# Tuning a minibinder against RimM

The starting design is a 92-residue helical minibinder that lays its first helix across strands and neighboring loops of RimM, a 16S rRNA processing protein from Lactobacillales.

Target sequence, possibly a single domain: MEVYEGDNLIGTIKEILQPGANDVWVVKRKGKRDLLLPYIPPVVLNVDIPNKRVDVEILEGLDDED

Starting design: RRRPRPLSDENIDNLGTSIWAIVYASRHSSLARIRRRLRRLARRYGVDDALFAVVLDAAEDQLRIFLAPEPPPRGGMARRIADRIRRFLRRR

On binder helix 1, W20, A21 and Y24 cover a hydrophobic patch formed by target L17, V24 and L36, while T17 hydrogen-bonds to target N22. Helix 2 meets the target's acidic tail, E60 to D66, and helix 4 makes backbone hydrogen bonds with target P19.

All structures and outcomes here are computed predictions, with no experiment behind them. Each mutant is made from and compared with the working design, the best so far.

## Around the helix 1 face

I22L rearranges a helix 1 side chain that rests against target G61 and L62. The predicted effect is neutral, and isoleucine stays. Leucine only grazes those residues, but binder L41 now meets target L59 and L62, which may compensate.

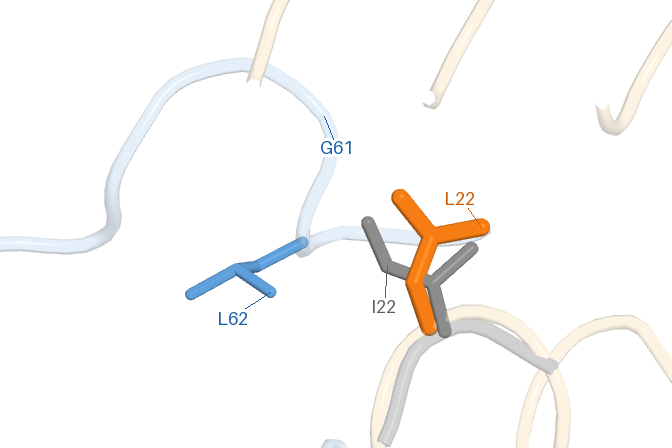
I22L beside target G61 and L62, with the old side chain gray, the new one orange and target residues blue. Here and below, any dashes link polar atoms that lie close in one sampled model; the discussion ignores those that don't recur across predictions.

R33V replaces a binder arginine on helix 2 that just brushes target D64. Predicted affinity is about the same, so the mutant is set aside. Valine finds no lasting partner, and binder L41 loses its backbone hydrogen bond to target E60. Neither contact appears essential.

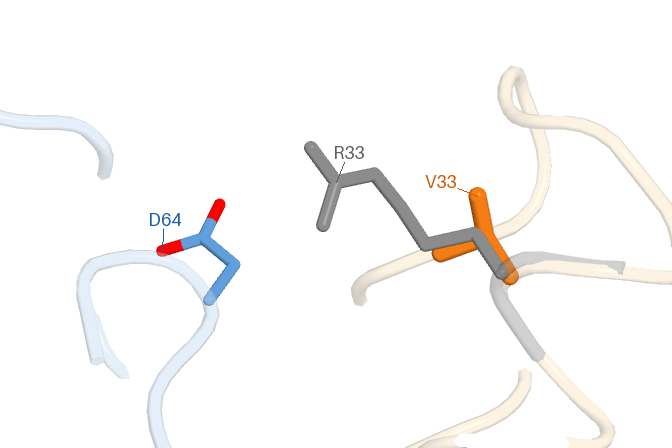
Binder R33V near target D64.

A78S adds a hydroxyl on helix 4, where alanine touches target P19 and shares a backbone hydrogen bond with it. By the model, binding is about equally likely, and alanine remains. Serine keeps the contact without the bond, suggesting that this bond alone contributes little.

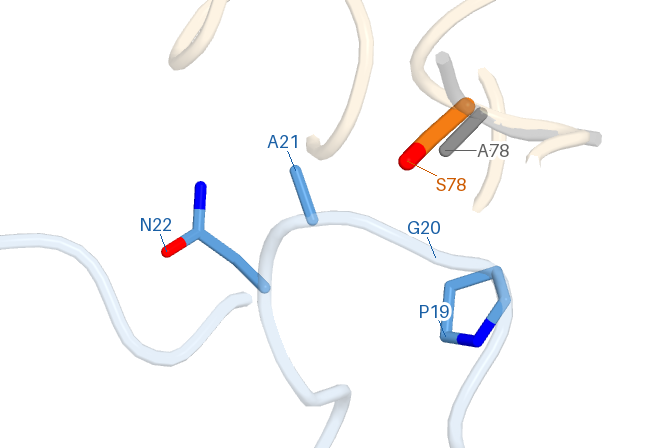
A78S with target P19, G20, A21 and N22.

N14D puts a negative charge on helix 1, where asparagine leans on target I40. The substitution is predicted to stabilize the complex and enters the working design. Aspartate touches the same I40, so the contacts do not explain the gain. An electrostatic benefit within this arginine-rich binder is one possibility.

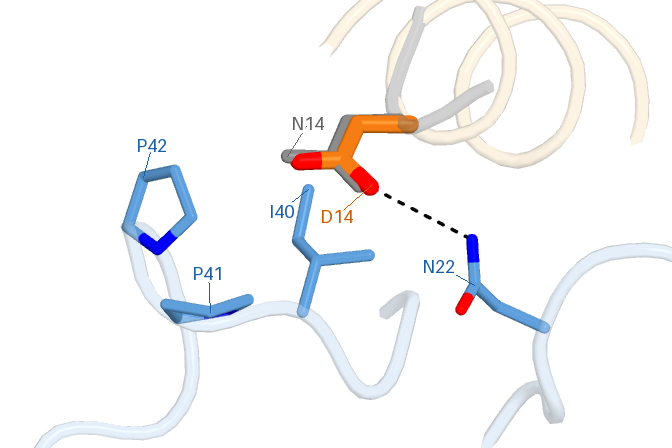
N14D with target N22, I40, P41 and P42.

W20N removes the large helix 1 ring that covers target L17, P19 and V24. Predicted affinity hardly moves, and tryptophan is retained. The pose shifts, and asparagine hydrogen-bonds to the target P19 backbone. Binder T17 lets go of target N22, while binder D14, T17 and A21 reach target P42, I40 and P38, respectively. The new seating may offset the lost hydrophobic cover.

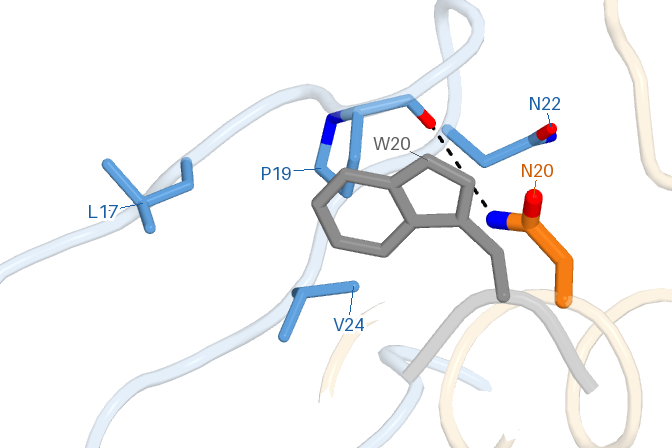
W20N with target L17, P19, N22 and V24.

R2Q and A21M come together. Binder R2, in the opening loop, lightly touches target E57, and binder A21 sits against target V24. The pair is computed to be unfavorable and is dropped. Q2 has no steady partner, while M21 spreads over target V24, L36, L37, P38 and L62. Binder T17 loses target P38, and binder I22 and R37 lose target G61. Methionine may wedge the surfaces apart, though its effect cannot be separated from that of R2Q.

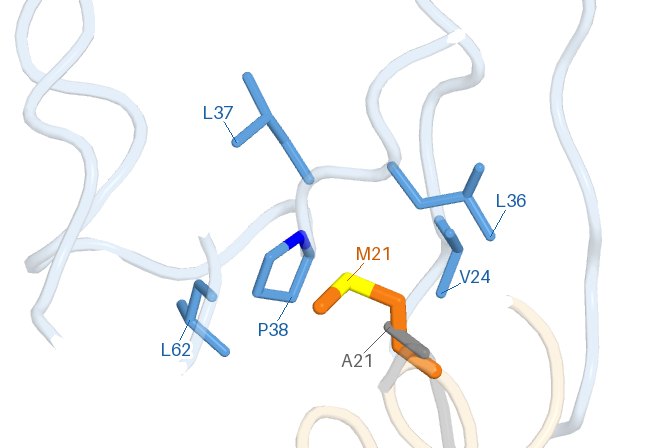
Binder A21M among target V24, L36, L37, P38 and L62.

R37V shortens a helix 2 residue lying against target G61 and D64. The computed effect is negligible, leaving the working design unchanged. In a different pose, valine contacts target L59, G61 and L62, and its backbone bonds to that of target E60. Hydrophobic contact may be standing in for attraction to the acidic tail.

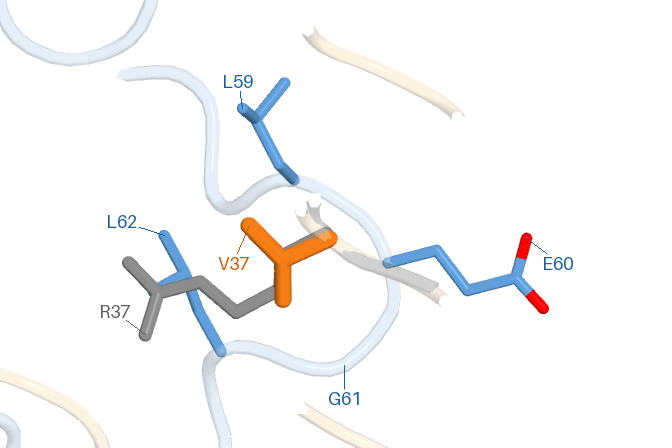
R37V with target L59 to L62, the old binder laid onto the new pose.

W20F shrinks the ring over target L17, P19 and V24, while S29D changes a binder loop residue with no stable target contact. The mutant is predicted to bind about as well and is not adopted. Phenylalanine keeps P19 and V24 but misses L17, and D29 forms a salt bridge with target R33. Binder A21 also reaches target L36, and binder R33 bonds to the target D64 backbone. Gains and losses may cancel.

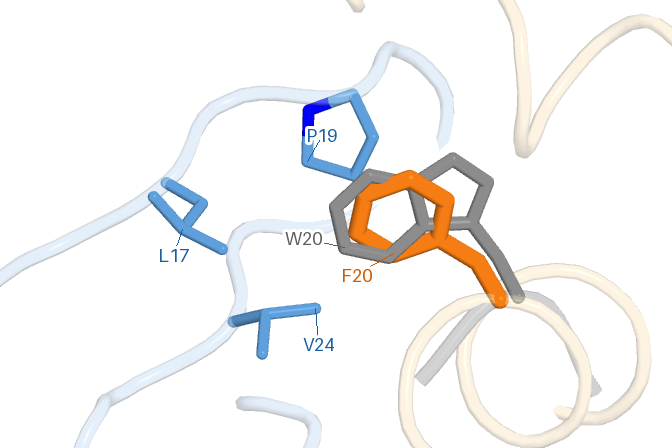
W20F over target L17, P19 and V24.

## Helix 3 and the adjoining loop

R74V alters a binder loop residue that has no regular contact with the target. Predicted affinity is higher, and V74 joins D14 in the working design. Valine settles against target P19, whose nonpolar ring probably suits a compact hydrophobic neighbor better than a flexible, charged one.

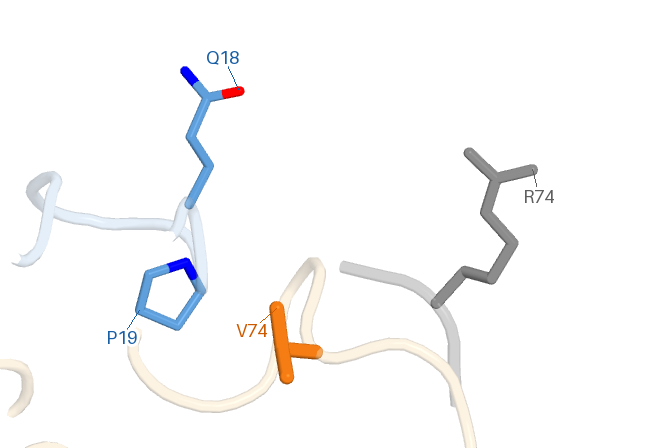
R74V with target Q18 and P19, the old binder laid onto the new pose.

L67Q makes a helix 3 position polar, replacing a leucine without a steady target partner. The predicted effect is neutral, and leucine is kept. Glutamine does not engage the target either, consistent with a position outside the interface.

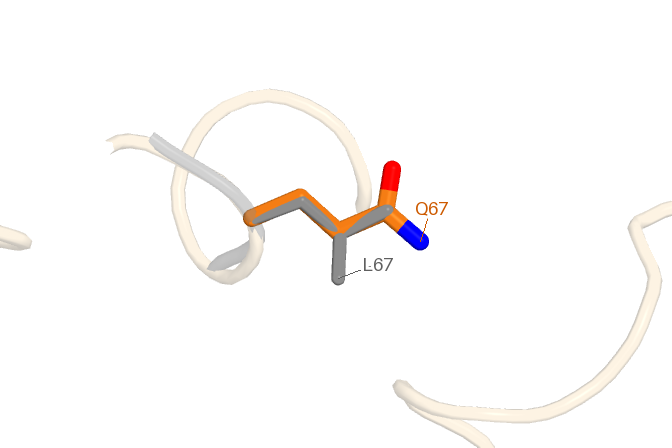
L67Q, with no target residue close enough to be drawn.

## Facing the target's tail and N22 loop

I22Y places an aromatic ring where the binder's isoleucine meets target G61 and L62. It is predicted to destabilize the complex strongly and is rejected. Tyrosine touches the same residues, so contacts alone give no explanation. Since leucine is tolerated, the ring may be too bulky or its hydroxyl poorly placed.

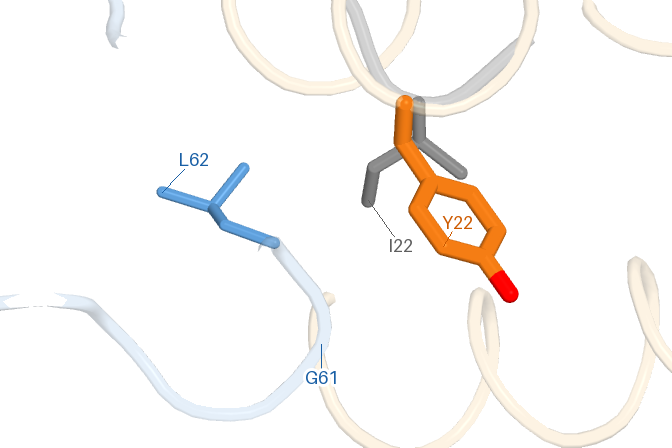
I22Y against target G61 and L62.

I22R brings a long, charged side chain to that same contact with target G61 and L62. By the model, this mutant is far less likely to bind, so I22 stays. Arginine touches target L62 and hydrogen-bonds to the backbone of target E60 and G61. Taken with leucine and tyrosine, this suggests a site that needs a medium-sized aliphatic group more than added hydrogen bonds.

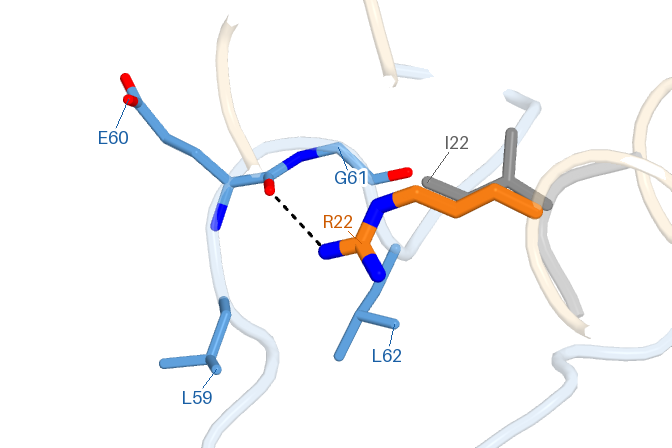
I22R with target L59, E60, G61 and L62.

T17H replaces the helix 1 threonine that touches target N22 and P38 and bonds to both the side chain and backbone of N22. The predicted effect is negative, and threonine remains. Histidine contacts target G20 and N22 and bonds to the backbone of target A21 and N22, but gives up P38 and the side-chain bond. Binder A21 also loses target V24, so the larger ring may unseat the helix.

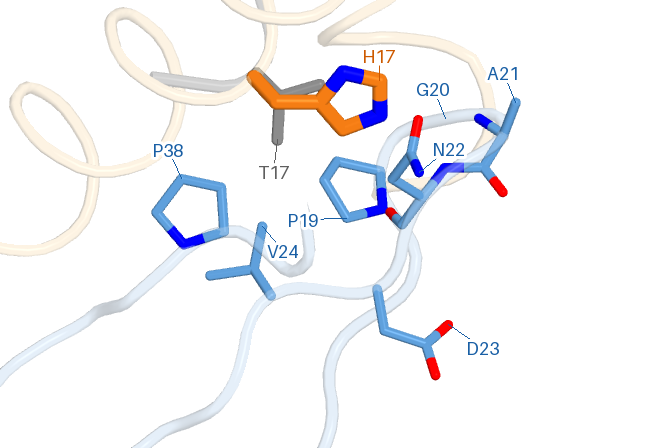
T17H with target P19 to V24 and P38.

R37K keeps the positive charge where binder arginine touches target G61 and D64. Predicted affinity stays level, and lysine is not carried forward. It retains G61 and bonds to the backbone of target D63 and E65, while binder R40 switches its salt bridge from target D66 to D63. The tail seems able to trade partners at little cost.

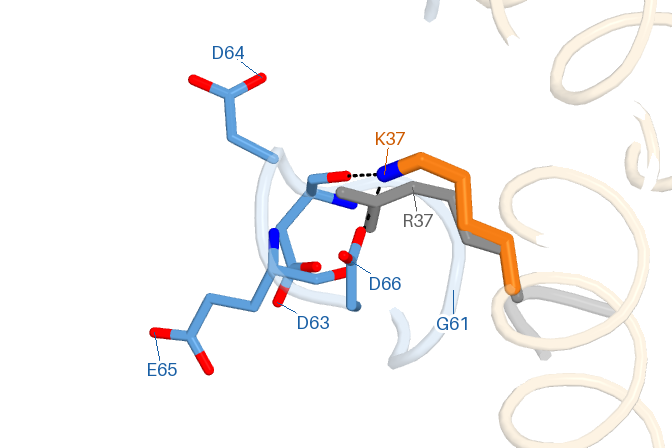
R37K with target G61 and D63 to D66.

E10Q neutralizes a helix 1 residue lacking a steady target contact, and R37H replaces the arginine against target G61 and D64. Together they are computed to be favorable, and both enter the working design. Q10 grazes target N22, while H37 bonds to the target G61 backbone and touches G61, D64 and D66. Less repulsion from an acidic target or a closer fit to the tail could be responsible, but neither substitution is tested alone.

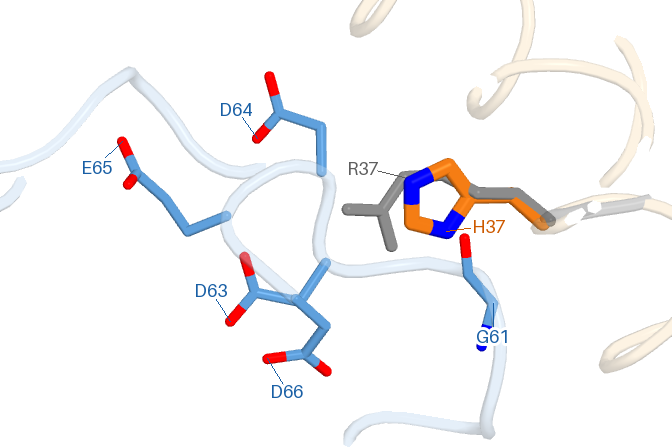
R37H with target G61 and D63 to D66.

A25G and S26L change neighbors on helix 1. Alanine lightly contacts target R33, L36 and D64, and serine brushes D64. There is no appreciable change in predicted affinity, and neither is kept. G25 skims target R33 and L36, and L26 skims that same arginine. Binder R36 gains a salt bridge with target D66, and binder H37 bonds to the backbone of target D63 and E65. Any benefit may be offset by glycine's tendency to loosen helices.

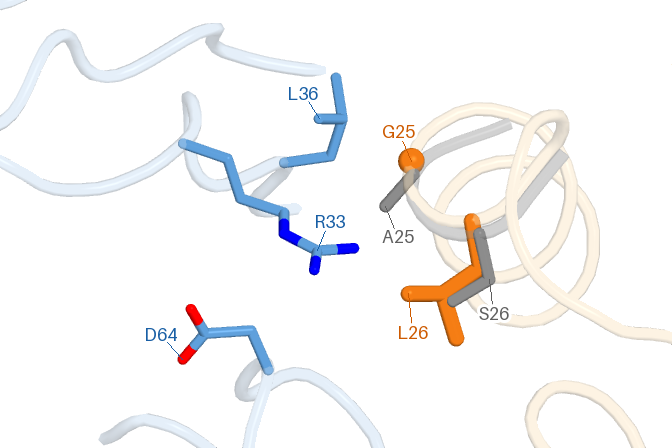
A25G and S26L near target R33, L36 and D64.

S29D changes the unengaged binder loop serine, paired with H37R, which removes the histidine touching target G61, D64 and D66. The combination is computed to be neutral, so the working design stands. D29 again forms a salt bridge with target R33. R37 bonds to the backbone of target G61 and L62 and touches G61 and D64. Arginine may serve as well as histidine, or the salt bridge may mask a loss.

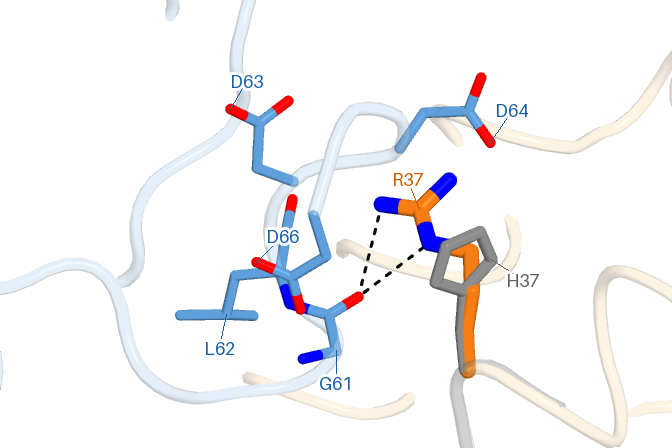
H37R with target G61 to D64 and D66.

H37M puts a nonpolar chain in place of the histidine that bonds to target G61 and touches D64 and D66. Predicted affinity is lower, and histidine is retained. Methionine still touches G61 and D64 but loses D66 and the hydrogen bond. Binder R33 loses its bond to the target D64 backbone, although binder A25 meets target L36 and binder S29 bonds to target R33. Weaker polar anchoring may be the cause, and valine's earlier neutrality may depend on its different pose.

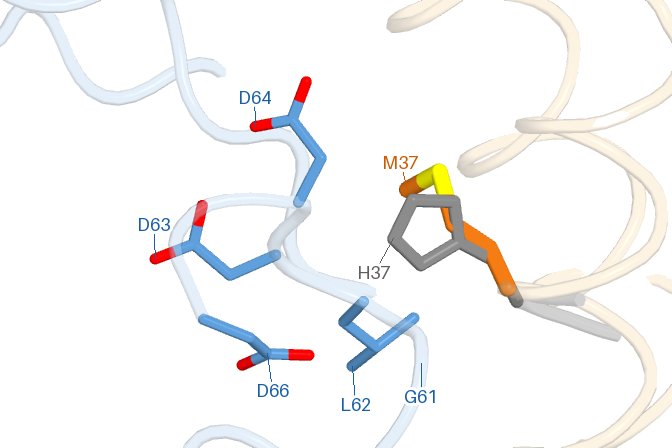
H37M with target G61 to D64 and D66.

## The whole interface

The best design overall carries E10Q, N14D, R37H and R74V. By the model it is far more likely to bind than the starting design, and its interface is predicted with confidence.

Final design: RRRPRPLSDQNIDDLGTSIWAIVYASRHSSLARIRRHLRRLARRYGVDDALFAVVLDAAEDQLRIFLAPEPPPVGGMARRIADRIRRFLRRR

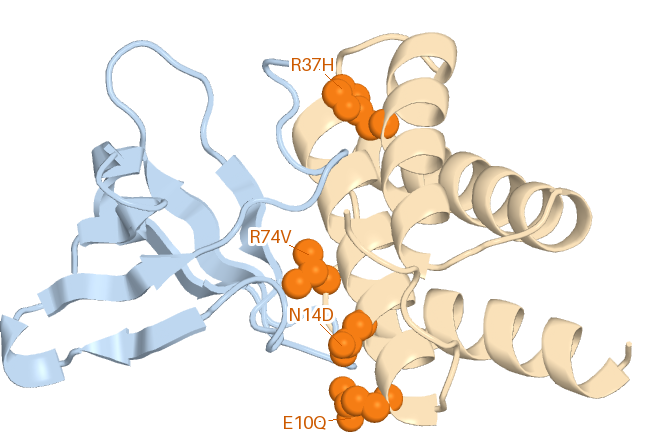
The final complex, with the target pale blue, the binder pale orange and side chains that differ from the start as orange spheres.

Against RimM, the predictions favor a closely seated helix 1, with a small hydrogen-bonding threonine at binder position 17 for target N22 and isoleucine or leucine at 22 for target G61 and L62. Aspartate is preferred to asparagine at 14. Binder W20 and Y24 cover the hydrophobic strands, although position 20 tolerates change. Target P19 is best served by a compact hydrophobic residue at binder position 74, alongside backbone bonds from binder G76, M77 and A78. For the acidic tail, the predictions favor a hydrogen-bond donor at 37, with histidine succeeding in combination with Q10.

They disfavor tyrosine or arginine at binder position 22 most strongly, followed by histidine at 17, methionine at 37 and possibly methionine at 21. Extra salt bridges and hydrogen bonds do not reliably raise predicted affinity, so preserving the fit of helix 1 comes first.